Side-chain replacements in a minibinder for threonylcarbamoyl-AMP synthase

The target is threonylcarbamoyl-AMP synthase from Ruminobacter.

Target sequence: MDNTDNLQKAVNVLKRGGVIAYPTESVFGIGCNPADVKALARILELKKRNPNKGLIIVAADYEQVLPYIDVSRLTEISHELMSKYWPGPYTLVLPASPSLPELLTGGRTSIAIRVSACQAVKELCKAYGGAVVSTSCNISGENSLDSYDAVVSGFADKLDYIVCGKTEGRSQPSVIIDGLTAEVLRGKVTNG

Starting binder: MNKYARLLKFMEEILEALKKMLKSGRGDPKIVKYNIRKVEELIEFYKRMAAREEEREREEEKQ

Modelled complex:
């Protein structure tokens, strides 16, 4: 099975409201169509995750980000952060578009979103034609899985498809930054 | 290149993405059109700020 077939199977699952796992910068992520409320609920149930935490979404470019953010509420700081950190392993918390699913935003008026530099994520999002939910592949409170074999062993009967591939081996998850204030909410900004 | 020149290029990229959304029928067209107008205003603003920053830099070079 070549990469094109691997990605096409994942895309077909996403379009049907299914749930997949796929490699990201540090660990495998679990994802779905961010607009699909049933798929969002399935991920939260699968992970036993508190719905008030919301979910991160990943995109291949700005065009895939724009449906999820309220551009009119972005500030000069927001523009600087987006242009400086994206694409990259940085998640920004930005003003959310109106009418996003509550399970996606966790009931907040903000959305956690990233334009990823990870090749596997870019290829998936480009093939799908949109942003995809990204949450770590684990039951809440347990270790995240960072290999295809581990995800297959632990999650094959819980997911509709697992994208074969390798993470980029980063030791930490994405840095999370408040997109209005530049406050670092998770992790440390390095290299400048 | 000064900060405002970089932000101008970023905003031009956002404008093009919004225009693609409108053409393809993605999103609420009233909201997309509103955002296009706002981004066009920001582009003009960042053009002015980039020009002012270039003038300030020229004045500092004279000193």
């Amino acid at each position: 099975m070549d990469n094109t077939d691997n990605l096409q199977k994942a895309v077909n699952v996403l379009k049907r409201g299914g749930v997949i796992a796929y490699p990201t910068e540090s660990v495998f992520g679990i994802g779905c169509n961010p607009a699909d409320v049933k798929a969002l609920a399935r991920i939260l149930e699968l992970k036993k995750r508190n719905p008030n935490k919301g979910l991160i979404i990943v995109a291949a470019d700005y065009e895939q980000v724009l449906p999820y953010i309220d551009v009119s509420r972005l500030t000069e700081i927001s523009h600087e952060l987006m242009s400086k950190y994206w694409p990259g392993p940085y998640t920004l918390v930005l003003p959310a578009s109106p009418s996003l699913p509550e399970l996606l935003t966790g009931g907040r008026t903000s959305i956690a979103i990233r334009v990823s530099a990870c090749q596997a994520v870019k290829e998936l999002c480009k093939a799908y034609g949109g942003a995809v939910v990204s949450t770590s592949c684990n039951i809440s409170g347990e270790n995240s899985l960072d290999s295809y074999d581990a995800v297959v062993s632990g999650f094959a009967d819980k997911l509709d498809y697992i994208v074969c591939g390798k993470t980029e081996g980063r030791s930490q998850p994405s840095v999370i930054i408040d997109g209005l204030t530049a406050e670092v909410l998770r992790g440390k900004v390095t290299n400048g | 290149m000064n900060k405002y020149a970089r932000l101008l290029k970023f905003m031009e990229e956002i404008l093009e993405a919004l225009k693609k959304m409108l053409k393809s029928g993605r999103g609420d067209p009233k909201i997309v059109k509103y955002n296009i107008r706002k981004v066009e205003e920001l582009i003009e603003f960042y053009k002015r700020m980039a020009a002012r920053e270039e003038e300030r830099e020229r004045e500092e070079e004279k000193q």

All structures and binding changes here are computed, not measured, and reflect a model's assessment of each mutant's interface.

F10Y + L42A ranks far worse than the starting design, which remains the incumbent. F10, in the binder's first helix, lies against target Y62, H79, M82 and S83, whereas tyrosine keeps only H79. In the second helix, shortening L42 ends its faint contact with that histidine. The binder also loses its hold on target E80 while gaining contacts around I69, V71 and S72, which suggests a shifted pose. Either replacement could be responsible.

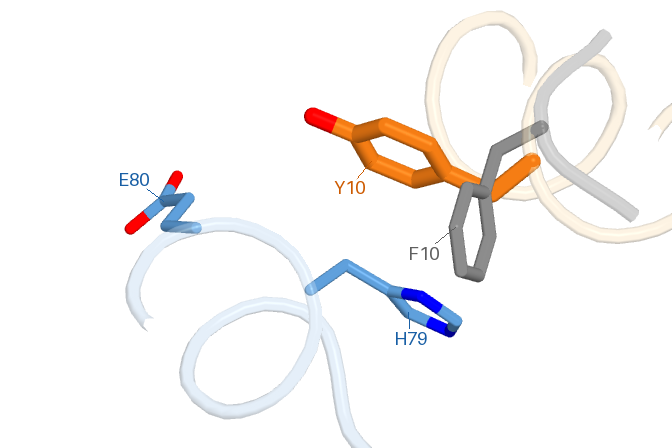
F10Y near target H79 and E80, with the old binder laid onto the new pose, the old side chain gray, the new one orange and target residues blue. These views use one predicted model apiece and draw its polar contacts as dashes; the discussion ignores those that don't recur across predictions.

F10L + M11I leaves predicted affinity about the same, and the incumbent stays. Leucine still meets target Y62, H79 and M82 but not S83, and the neighboring isoleucine touches H79 as methionine did. Binder I14 loses contact with Y62. An aromatic ring thus seems dispensable at position 10.

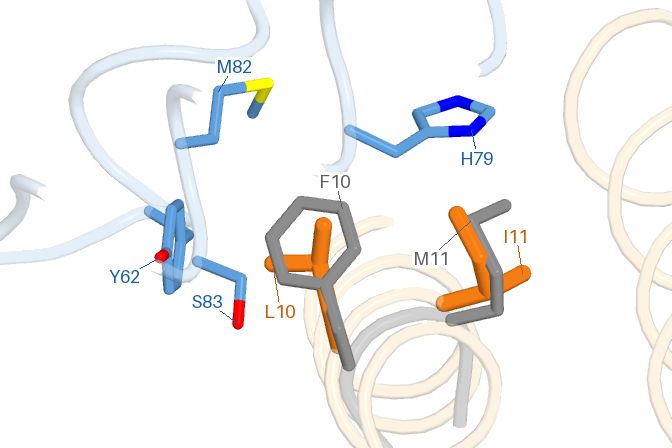
F10L + M11I with target Y62, H79, M82 and S83.

For K3T + F10M + E13N + L18F, all in the first helix, predicted affinity is far lower. The model cannot place this binder reliably, so the new contacts are unknown. In the incumbent, K3 forms salt bridges with target E76 and E80, which threonine cannot do, while binder F10 and E13 touch target Y62 and binder L18 touches target L66. The damage cannot be traced to one replacement.

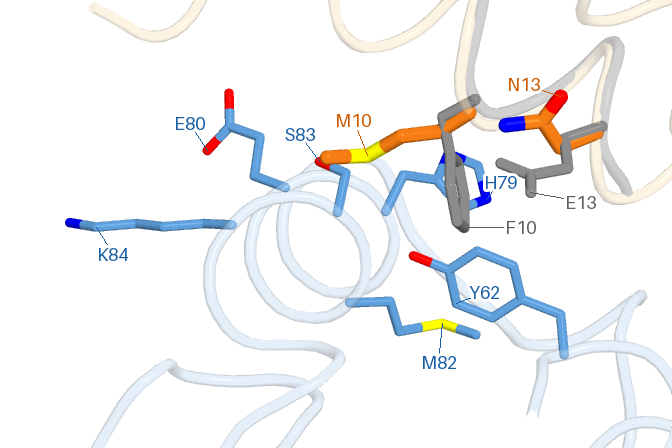
F10M and E13N laid onto the earlier pose, near target Y62, H79, M82 and S83.

K3M + Y4S + E13N + L18F also ranks far worse, again without a dependable pose. Binder Y4 only grazed target E76, and F10 is untouched this time. Like the previous mutant, this one removes the charge at position 3, shortens residue 13 and puts a rigid ring where leucine met target L66, making these shared changes the natural suspects.

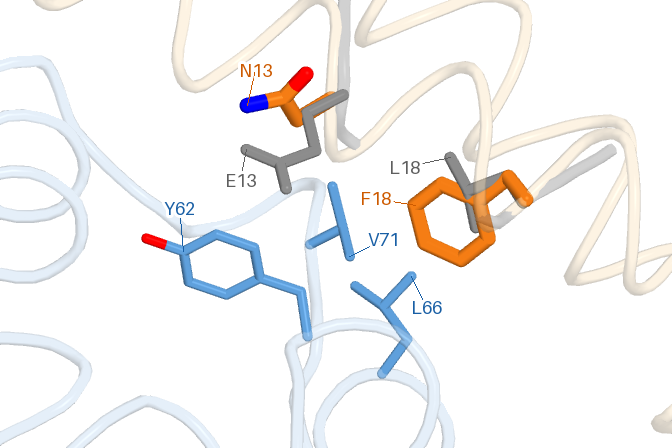
L18F and E13N laid onto the earlier pose, near target Y62, L66 and V71.

With Y34K, predicted affinity is higher, and the mutant becomes the incumbent. The tyrosine, in the second helix, rested against target S72, while the lysine makes no lasting contact with the target. The contacts do not explain the gain, although a positive charge may suit this acidic surface.

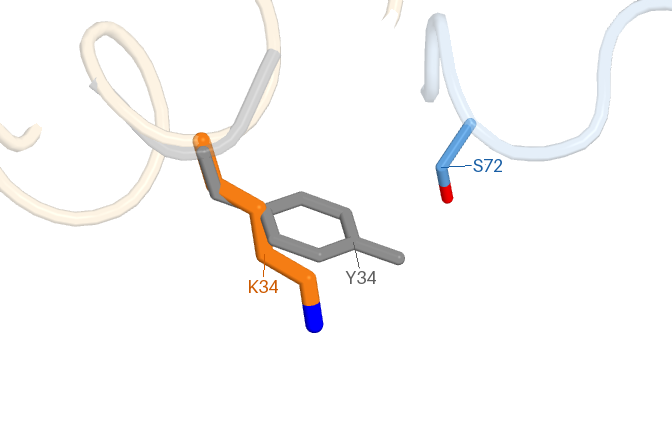
Y34K beside target S72.

F10I + N35H ranks worse and is set aside. In the second helix, histidine keeps the asparagine's contact with target V71 and adds a hydrogen bond to D70. Isoleucine at position 10, however, loses target H79, and binder E13 and I14 both part from target Y62. Branching close to the backbone may fit this site poorly, at a cost that the new bond does not repay.

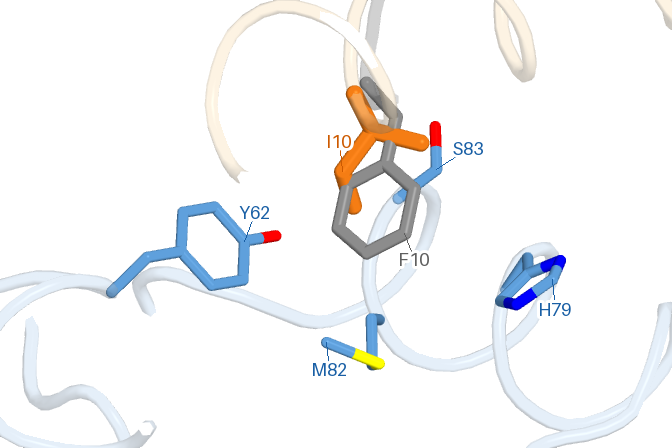
F10I among target Y62, H79, M82 and S83.

Predicted affinity is far lower for F10Y + K20Y. Tyrosine 10 keeps the phenylalanine's contacts and hydrogen-bonds to target H79, but Y46, in the binder's second helix, loses its own bond to that histidine. Late in the first helix, tyrosine 20 still touches target E63, without the lysine's complementary charge. An exchanged hydrogen bond and a lost charge could both contribute.

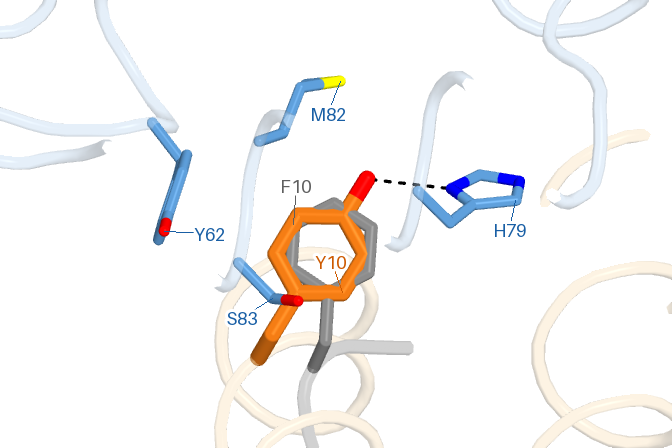
F10Y with target Y62, H79, M82 and S83.

F10I + R26E ranks far worse, and no trustworthy pose emerges. R26, in the loop between the binder's helices, formed a salt bridge with target E63. Glutamate there would turn attraction into repulsion, plausibly compounding any poor fit of isoleucine at position 10.

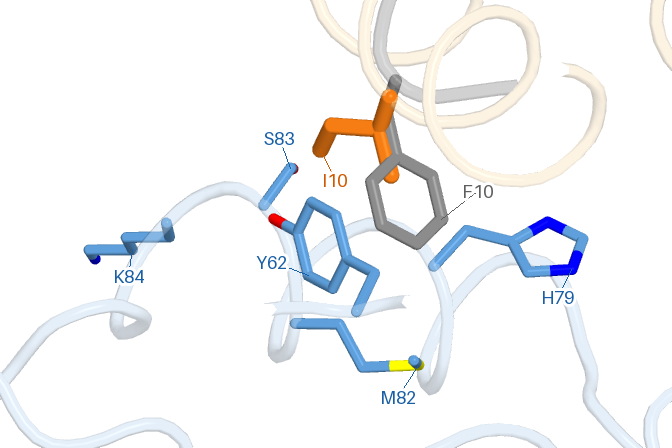
F10I laid onto the earlier pose, near target Y62, H79, M82 and S83.

L7M + N35S gives a far lower predicted affinity and leaves the binder's placement uncertain. In the incumbent, L7 of the first helix sits against target E76, H79 and E80, and N35 touches target V71. Methionine is more flexible and serine shorter, so both contacts might loosen, but the size of the loss is unexplained.

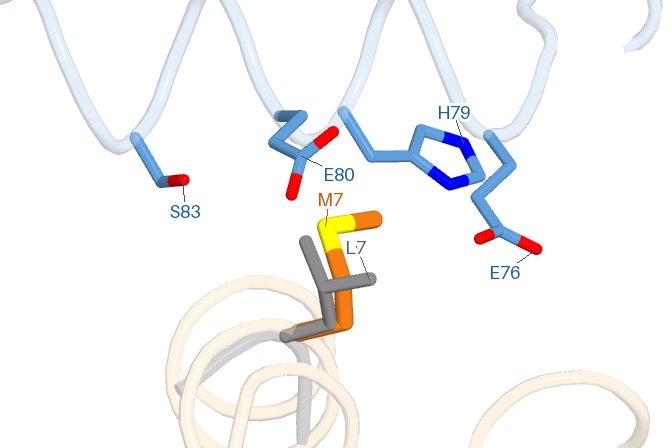
L7M laid onto the earlier pose, near target E76, H79, E80 and S83.

I31D ranks worse than the incumbent. Neither side chain at this second-helix position contacts the target consistently, so the contacts offer no explanation. Aspartate is a poor helix former and adds negative charge, and either property might matter.

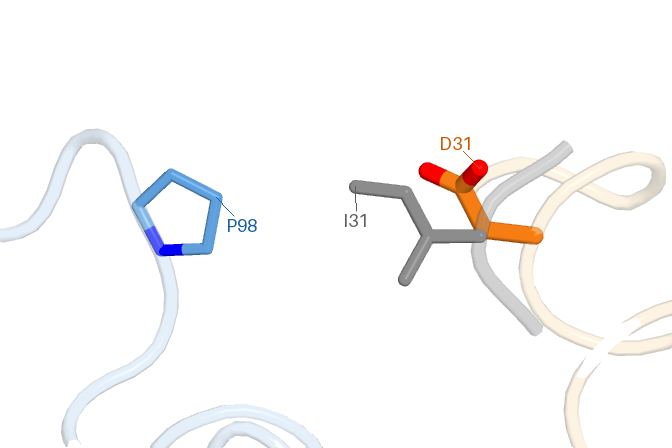
I31D with target P98.

For F10M + E13M + A17K + L18W, predicted affinity is far lower, with no reliable pose to inspect. These first-helix positions face target Y62, and residues 17 and 18 reach E63 and L66 respectively. Lysine and tryptophan are much larger than the residues they replace and may crowd the surface. As before, changing 13 and 18 together accompanies a large loss, though neither is tested alone.

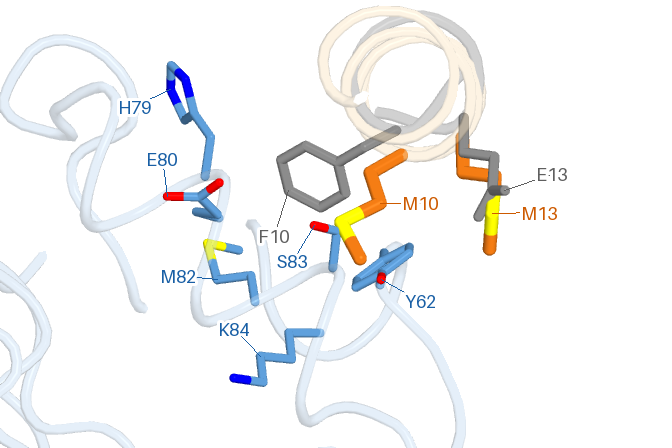
F10M and E13M laid onto the earlier pose, near target Y62, H79, M82 and S83.

L7I + F45Y ranks better and takes over as the incumbent. Isoleucine keeps target H79 and E80 but releases E76, as does binder K3. In the second helix, F45 had no regular partner, whereas the tyrosine's hydroxyl can reach E76, and a hydrogen bond forms. Binder R6 now also hydrogen-bonds to target S83 and leans on K84. The replacements may cooperate, one vacating space beside the glutamate and the other supplying a donor.

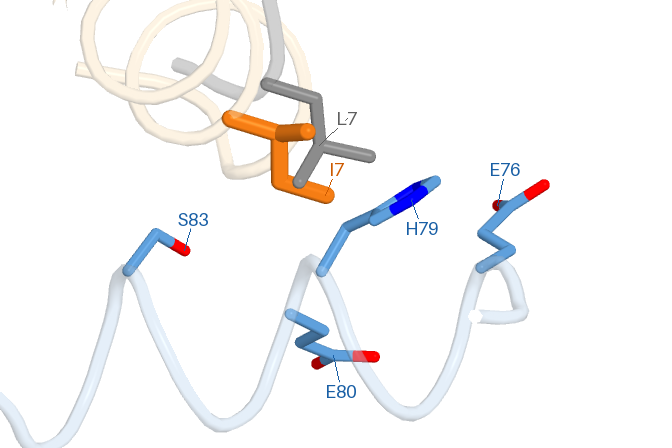
L7I with target E76, H79, E80 and S83.

Predicted affinity is higher again with F10M + L15Y + K20R + E57A, and all these replacements are carried forward. Methionine preserves contact with target Y62, H79, M82 and S83. K20 had only been brushing target E63, whereas arginine forms a salt bridge with it. Position 15 in the first helix and 57 in the second stay clear of the target before and after. The salt bridge is the most visible gain, though it is not isolated, and methionine 10 is evidently tolerated despite its presence in earlier losses.

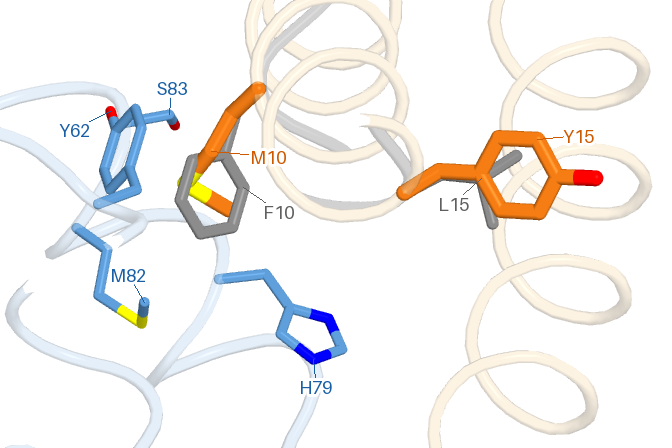
F10M and L15Y, with target Y62, H79, M82 and S83.

K3W ranks worse, so lysine stays. Near the start of the first helix, tryptophan lies against target E76 and E80 but gives up the salt bridge to E80. This single replacement suggests that the acidic patch is better served by a matching charge than by a broad ring.

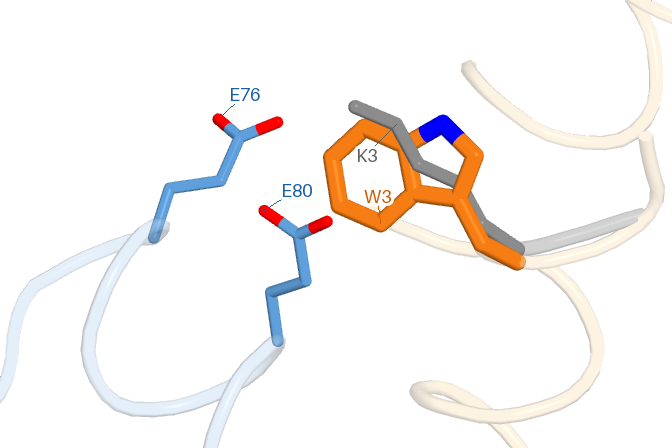
K3W beside target E76 and E80.

I7L + R26S has a lower predicted affinity than the incumbent. Serine removes the loop's salt bridge to target E63. Leucine touches target H79 and E80 as isoleucine did, and binder K3 regains its bridge to E76, but the bond from binder Y45 to E76 and the contact of binder R6 with K84 disappear. This fits the idea that residue 7 influences its neighbors, although the lost arginine could account for the decline.

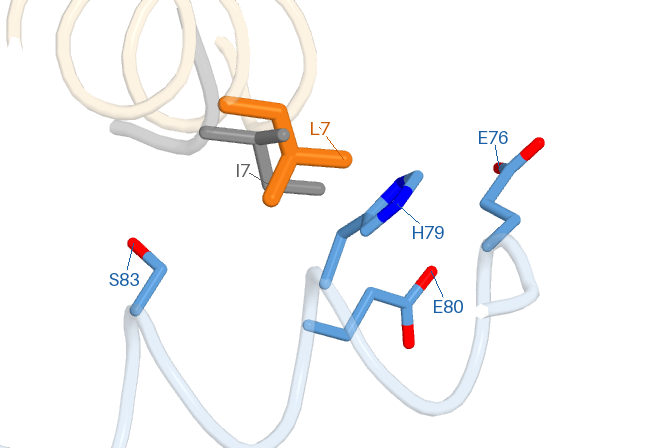
I7L with target E76, H79, E80 and S83.

A17Y + Y46E ranks far worse, and the model finds no convincing pose. The small A17 sat against target E63, where a tyrosine may not fit. Y46 lay against target E76 and H79 and hydrogen-bonded to the histidine. Glutamate removes that ring and would bring a negative charge close to E76.

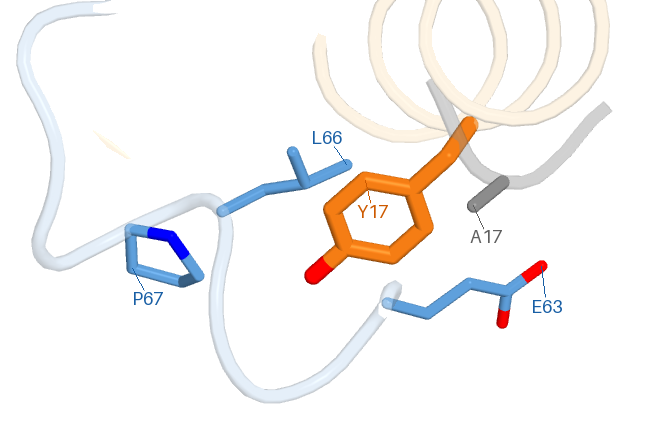
A17Y near target E63, L66 and P67.

With K3R + I7W, predicted affinity is lower. Arginine keeps the positive charge yet only skims target E80, losing the salt bridge. Tryptophan spreads over target E76, H79 and E80 and hydrogen-bonds to E80, which also gains a bridge from binder R6. Meanwhile, binder Y45 and Y46 lose their contacts with E76, and R6 leaves target K84. The large ring may be displacing useful interactions.

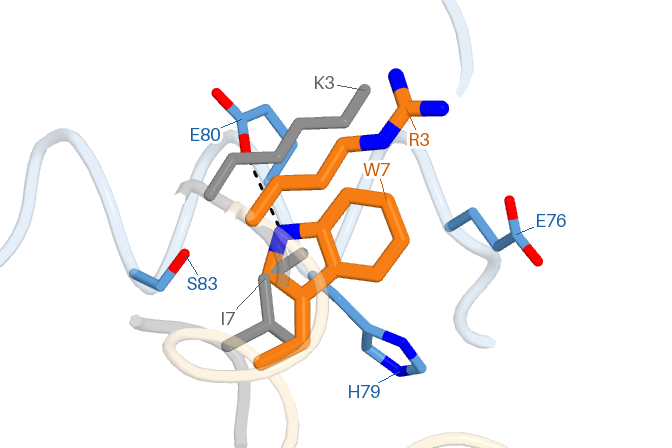
K3R + I7W with target E76, H79, E80 and S83.

M10Y ranks worse and is not retained. Tyrosine touches target Y62, H79, M82 and S83 just as methionine does, and adds a hydrogen bond to H79. However, binder L42 and Y46 both lose contact with that histidine, and the Y46 hydrogen bond goes too. Made alone, the replacement supports what F10Y + K20Y suggested: tyrosine here seems to compete with the second helix for H79.

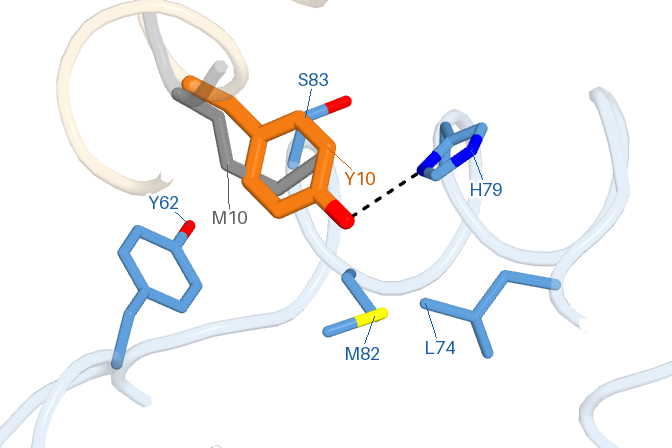
M10Y among target Y62, L74, H79, M82 and S83.

The best design overall carries L7I + F10M + L15Y + K20R + Y34K + F45Y + E57A. It ranks far better than the starting binder, and its interface is predicted with confidence.

Final binder: MNKYARILKMMEEIYEALKRMLKSGRGDPKIVKKNIRKVEELIEYYKRMAAREEERAREEEKQ

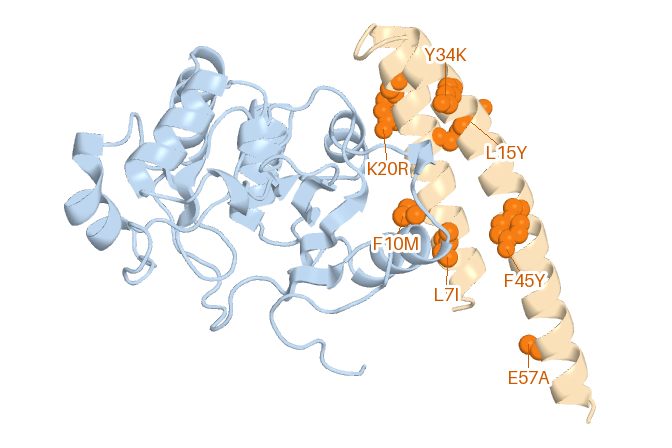
The final complex, with the target pale blue, the binder pale orange and side chains that differ from the start as orange spheres.

The predictions favor a binder that covers target Y62, L66, H79 and M82 with mostly nonpolar side chains. At binder position 10, methionine, phenylalanine and leucine appear acceptable, while every mutant with tyrosine or isoleucine ranks worse. The final design has M11 against target H79, E13 and I14 against Y62, and L18 and M21 against L66. Isoleucine at 7 and tyrosine at 45 are favored as a pair, with binder Y45 bonding to target E76 and binder Y46 to target H79.

Around this core, the predictions favor positive side chains: binder K3 for target E80, R20 and R26 for E63, and R6 beside S83 and K84. Lysine is also preferred to tyrosine at 34, without a direct contact. The changes to avoid are tryptophan at 3, aspartate at 31 and, on evidence from combined replacements only, added bulk at 7, 17 or 18 and glutamate at 26 or 46. On this surface, a new hydrogen bond seems to offer little when it displaces an existing one.